# Designing a minibinder for a Campylobacter DUF234 domain-containing protein

Target: MQDKIHFKSNFARFWFRYCEPNLDLLKEAKTDQVLDIIKNDFLLYCSLPFELASIKLLSHHLNIPSKLISSYWNKKDEIDIFIDQDGFIIVGEVKYKDRKICKNVLNILKAKCQNANIKPNLIVLFSKSGFSNELLSLKDDKILLFGLEHFKEILWNS

Starting binder: SDEELREAFDELLRELQRAFGPDASPFFDYYLSDPSRSPADILDEVLERIFILGDDPEKVLKPILEFFSKIGFDRDTFDRLQR

In silico complex, binder last:
Amino acid sequence: MQDKIHFKSNFARFWFRYCEPNLDLLKEAKTDQVLDIIKNDFLLYCSLPFELASIKLLSHHLNIPSKLISSYWNKKDEIDIFIDQDGFIIVGEVKYKDRKICKNVLNILKAKCQNANIKPNLIVLFSKSGFSNELLSLKDDKILLFGLEHFKEILWNS
Amino acid sequence: SDEELREAFDELLRELQRAFGPDASPFFDYYLSDPSRSPADILDEVLERIFILGDDPEKVLKPILEFFSKIGFDRDTFDRLQR
């Protein structure tokens, strides 16, 4: 995976990405036009911060160092979250989309595990926009669902 | 002036506090009570939360853009926000 140059601060990243290239619009108070530019890029721009936050939330929930939380990939599949603690395997997916996660995401993840000969002990799913009623109604302690309410608990109460 | 900048920034924080709702109030109260933190440092924390939570950009980013437009967004202003 090729590393990209990242700004050290969210303010600097935001400023150089959206504000500096559009200074003429901002000086003319055309903030709605700048906002439209941001909206068209927003899901892409936010997907990495959300994934990193999901790793931090999981680290806190499991009480393990975040450096032990990685991803898995092979020739055909990628799994966003992969942990192997002495044979106890945790897998997961992170979705930053404007729609709910449905059971198909869980089924696809299970298929990826089956194809890779991974037998997960715990499945974790992270969603910006929540989960379908079908997923929420599953009473399976081997499946953890993390929505925005879980992120808000750590982001607003720290 | 730096006083005018800080006053405009505090007004922005109060607007964002209202936009995010009551769950966010302790976060904003903390920064409103501590004038020693630079606006850029506070915006780093605010933007992180905007990016993770993905609230409606019209609601939470527009006030920030209007603040930048109001204070005259140039290199000197960018540097002043770092202080």

All structures and binding effects here are computed, not measured, and may be mistaken.

## Helices 2 to 5 and their target partners

Q: What does A24G/Q82T do to the starting binder?

A: The modelled interaction is about unchanged. Without its methyl group, binder position 24 only grazes target W156, while T82 settles against target F11. The starting binder remains the parent, the best design so far and the basis for the next candidate.

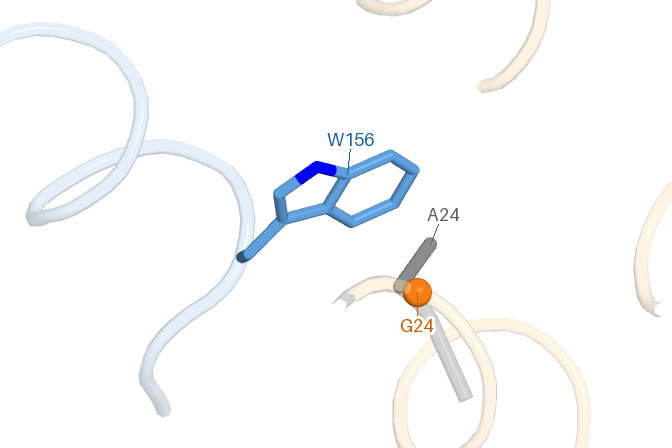
A24G beside target W156, with the old side chain gray, the new one orange and target residues blue. Dashes in these pictures mark polar contacts in a single prediction; the text follows the consensus of the predictions, so the two can differ.

Q: How does F51Y/F73M fare?

A: It brings a predicted gain and becomes the parent. Binder Y51 keeps the ring's contacts with target F42, Y45, C46 and P49, trades F14 for N10, and hydrogen-bonds to Y45 instead of Y96. Binder M73 keeps target W15 but leaves C19. Tyrosine may suit this partly polar pocket, though either edit could be responsible.

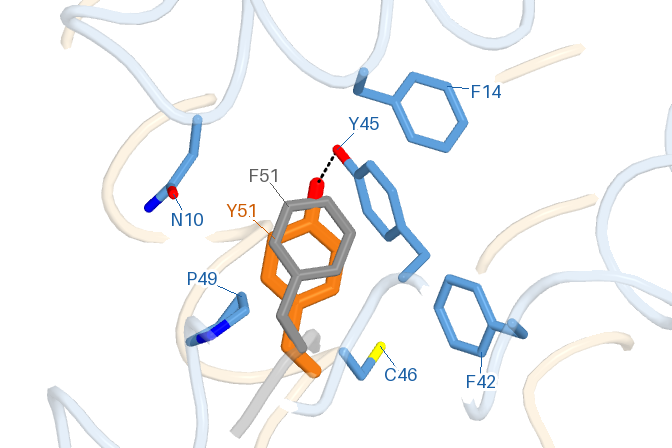
F51Y among target N10, F14, F42, Y45, C46 and P49.

Q: What about R49N/E58K?

A: The pair is expected to hurt and is dropped. Binder R49 lay along target L155 and W156 and hydrogen-bonded to the L155 backbone, which the shorter asparagine no longer reaches. Reversing the charge at binder position 58 also removes a salt bridge to target K39.

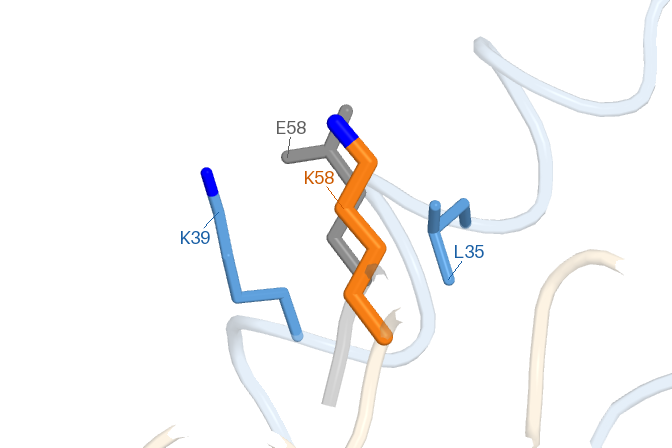
E58K near target L35 and K39.

Q: What follows from G54N/S69G?

A: No real change is predicted, so the parent stays. The binder gives up hydrogen bonds from G54 to target K128 and from S69 to the target's L26 backbone, suggesting that neither is essential.

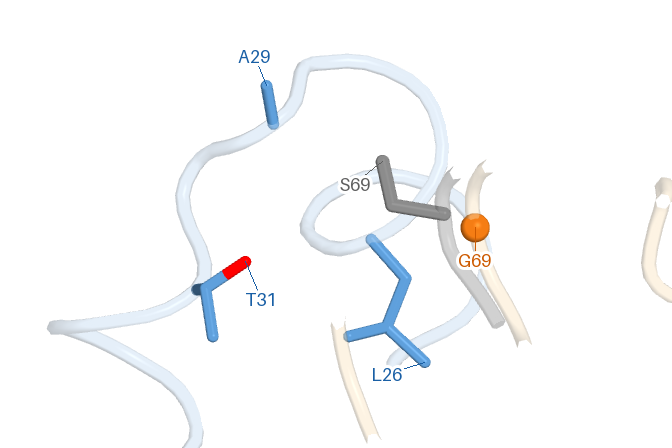
S69G near target L26, A29 and T31.

Q: How does D23V/L47E compare with the parent?

A: The modelled interaction gets weaker, and the candidate is set aside. Binder V23 adds contact with target W156. Binder L47 sat against target N10, F11 and F14; glutamate hydrogen-bonds to the F11 backbone but stops packing on that residue. A charge among these aromatic rings is a plausible cost.

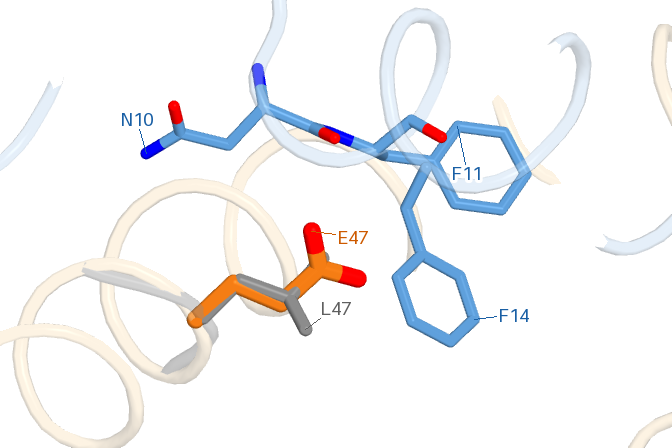
L47E beside target N10, F11 and F14.

Q: What is the effect of F28Q/L43I/E58K?

A: A large predicted loss rules it out. Binder Q28 loses target W156, as do the binder's F20, A24 and F27, so a whole hydrophobic cluster seems to loosen. Binder K58 now faces the like charge of target K39, while I43 still touches target F11. The cluster and the charge could both matter.

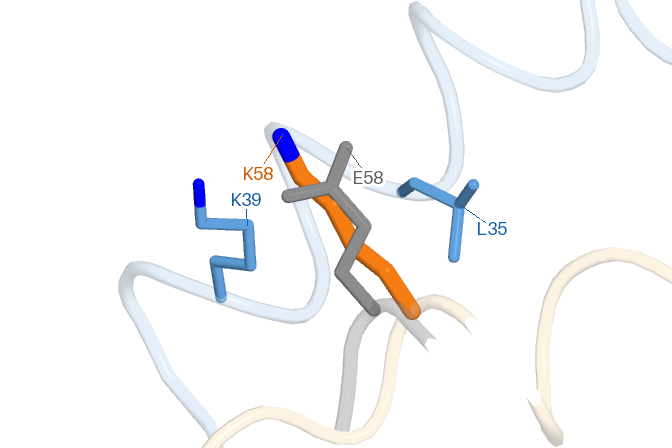
E58K with target L35 and K39.

Q: Where does E48Y/Y51F/E66H lead?

A: To a predicted loss, leaving the parent in place. Binder Y48 touches target N10 and L155 but cannot keep the salt bridge to target K56. Binder F51 returns to its original contacts, without the hydrogen bond to target Y45. A new hydrogen bond from binder H66 to target T31 apparently does not compensate.

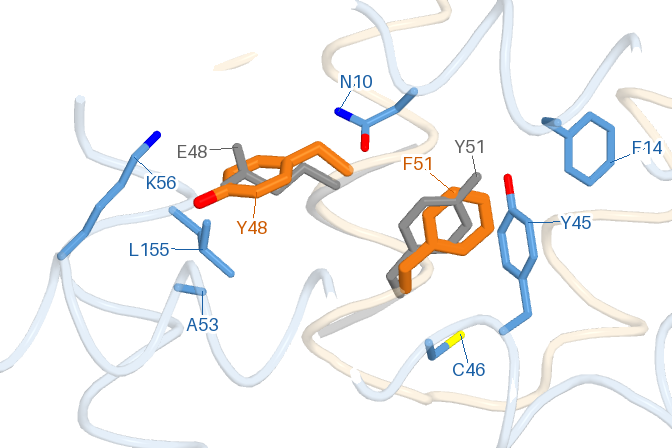
Y51F and E48Y with target N10, F14, Y45, C46, A53, K56 and L155.

## Around target W156 and the L26–T31 stretch

Q: What happens with A24I/S69R?

A: These edits are expected to hurt and are not kept. Binder I24 hardly reaches target W156, and the binder's F20, F27 and F28 lose it too. Since glycine was tolerated at 24, bulk may be what disturbs this cluster. Binder R69 trades its hydrogen bond for packing against target L26 and A29, and may share the blame.

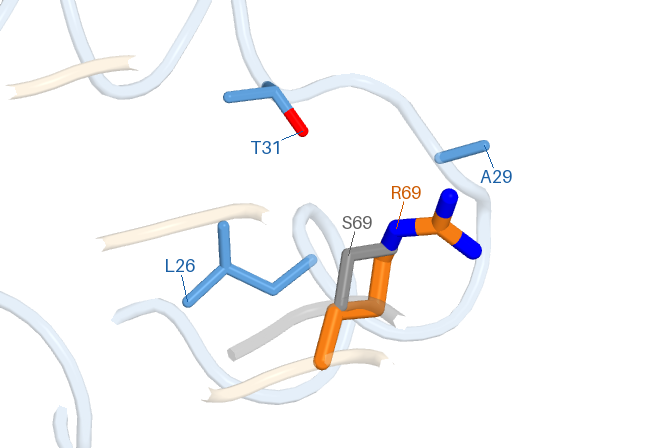
S69R beside target L26, A29 and T31.

Q: And F27N/E66R?

A: The modelled interaction gets much weaker, so the parent stands. Small, polar N27 on the binder leaves target W156, along with binder F20, A24 and F28. Binder R66 only brushes target T31. The resemblance to the F28Q candidate suggests that the tryptophan needs both phenylalanines.

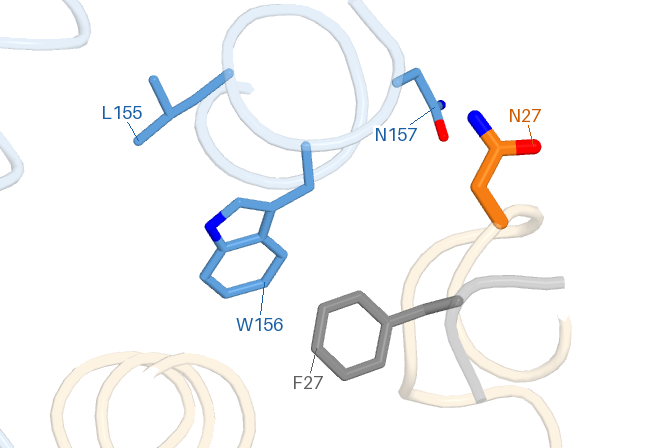
F27N near target L155, W156 and N157.

## The aromatic patches and the binder's other surfaces

Q: How does Y51I/L81R turn out?

A: It is expected to hurt badly and is discarded. Binder I51 retains target Y45, C46 and P49 but loses N10, F42 and the hydrogen bond to Y45, probably filling the pocket less well than either ring. Binder R81 also abandons target F11, a poor match for a charged side chain.

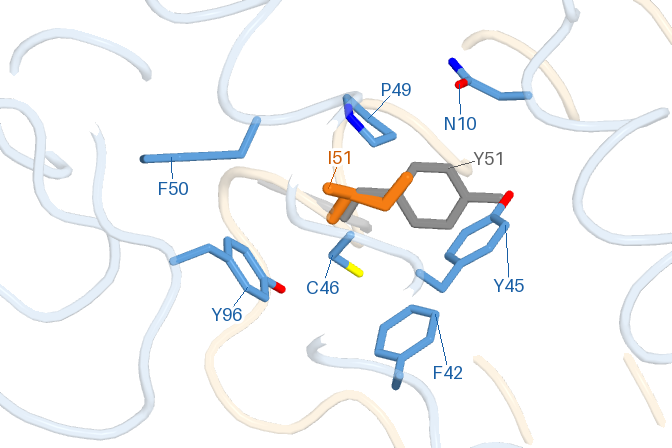
Y51I among target N10, F42, Y45, C46, P49, F50 and Y96.

Q: What comes of L5R/S25D?

A: Predicted binding is about level, and the parent is retained. Neither binder position makes lasting contact with the target before or after, which may be why both accept a charge.

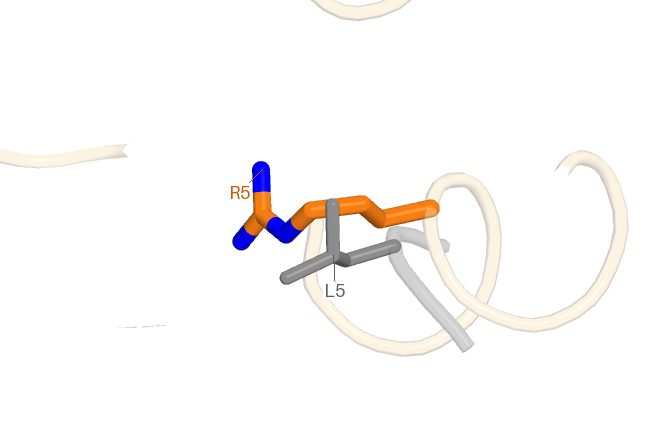
L5R, with no target residue close enough to be drawn.

## The target's last helix and the L35–F42 face

Q: What does F20M/D23T/R49K do?

A: It gives a predicted loss and goes no further. Binder M20, T23 and K49 all touch target W156, but binder F28 loses it. Lysine preserves the charge at 49 without arginine's hydrogen bond to the target's L155 backbone, so charge alone may be insufficient.

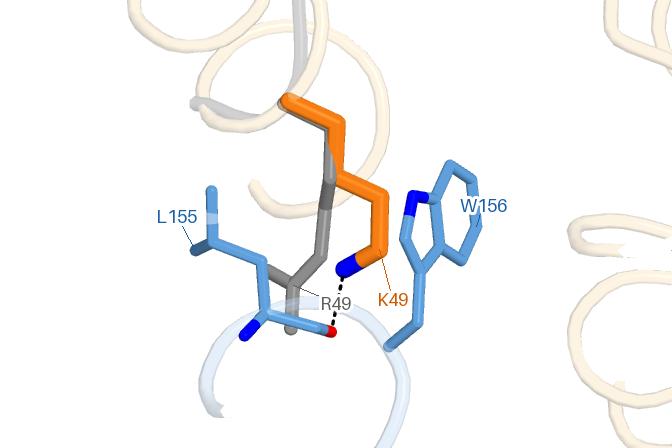
R49K beside target L155 and W156.

Q: What about R49Y/L53V/F78L?

A: The predicted loss is large, and the parent is unchanged. Binder Y49 also lacks the hydrogen bond to target L155. The shorter V53 gains target L148 but loses F151 and W156, while binder L78 loses target A12 and F16. Thinner packing on two hydrophobic patches probably contributes.

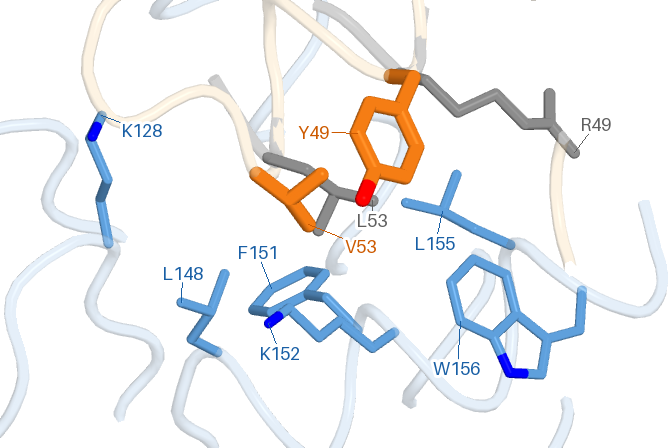
L53V and R49Y with target K128, L148, F151, K152, L155 and W156.

Q: How does D23E/E58D/V60H compare?

A: The modelled interaction gets stronger, and this candidate becomes the parent. Binder D23 only skimmed target W156; the longer glutamate rests against it and forms a salt bridge with target K152. Binder D58 leaves target L35 but keeps the K39 salt bridge, and position 60 stays out of contact. The added charge pair is a likely, though unisolated, cause.

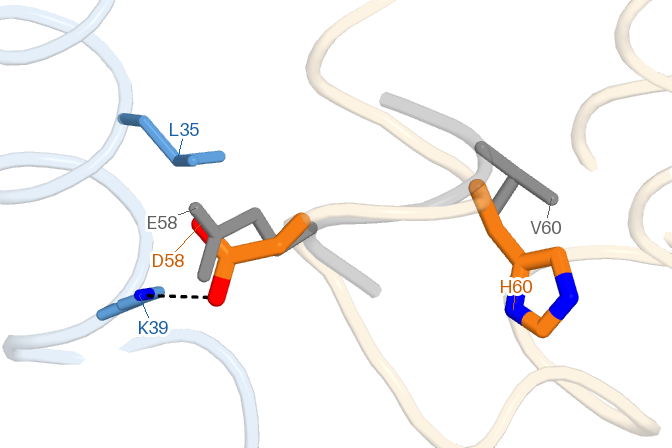
E58D and V60H near target L35 and K39.

Q: What is the result of D58E/S69A?

A: The prediction hardly moves, so neither edit is kept. Binder E58 still pairs with target K39 and regains L35, but approaches the negative target D32. Binder A69 loses the hydrogen bond to target L26. Either acid seems to serve at 58, and serine again looks dispensable at 69.

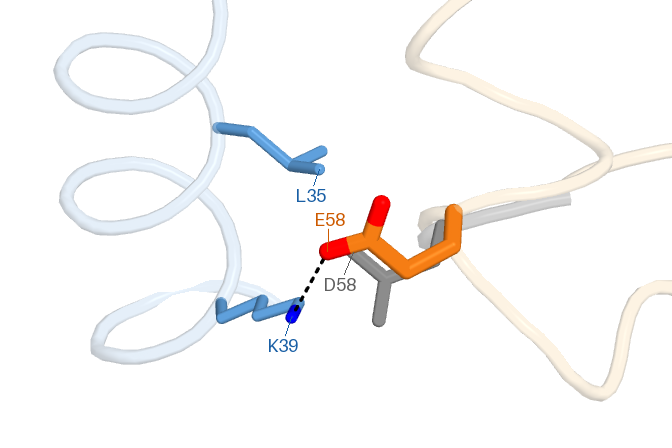
D58E beside target L35 and K39.

Q: What does P57E/L61I/Q82N change?

A: It is expected neither to help nor to hurt, and the parent stays. Binder E57 adds target F42 to its K39 contact, and I61 adds target L35 to F14 and F42. Binder position 82 remains marginal against target F11. The extra contacts bring no evident benefit.

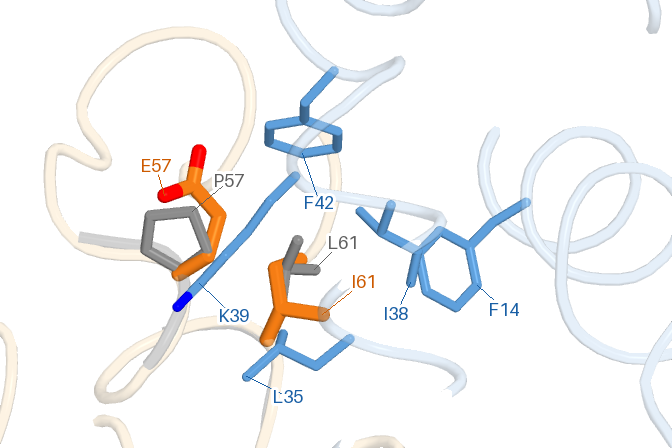
L61I and P57E with target F14, L35, I38, K39 and F42.

## The complete interface

The best design carries F51Y/F73M and D23E/E58D/V60H. Its predicted binding is far stronger than the starting binder's, with a confidently modelled interface.

Final binder: SDEELREAFDELLRELQRAFGPEASPFFDYYLSDPSRSPADILDEVLERIYILGDDPDKHLKPILEFFSKIGMDRDTFDRLQR

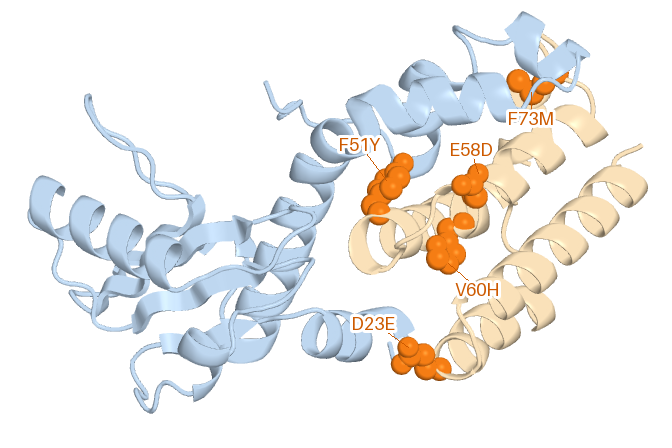
The final complex, target pale blue and binder pale orange, with side chains that differ from the start as orange spheres.

## What this target wants

The predictions favor a hydrophobic cluster around target W156: binder F20, F27, F28 and L53, with a small residue at 24. They also favor an aromatic ring, probably tyrosine, at binder position 51 beside target Y45, and nonpolar L47, F78 and L81 around target F11. Binder L65 covers a broad hydrophobic patch but was never varied.

Around this core, the favored binder has arginine at 49 for the target's L155 backbone, and acids at 23, 48 and 58 for target K152, K56 and K39.

Candidates fare worse in the predictions with polar residues at binder positions 27 or 28, charges at 47 or 81, bulk at 24, lysine at 58 or replacements for R49. Because edits always came in groups, each preference is an inference.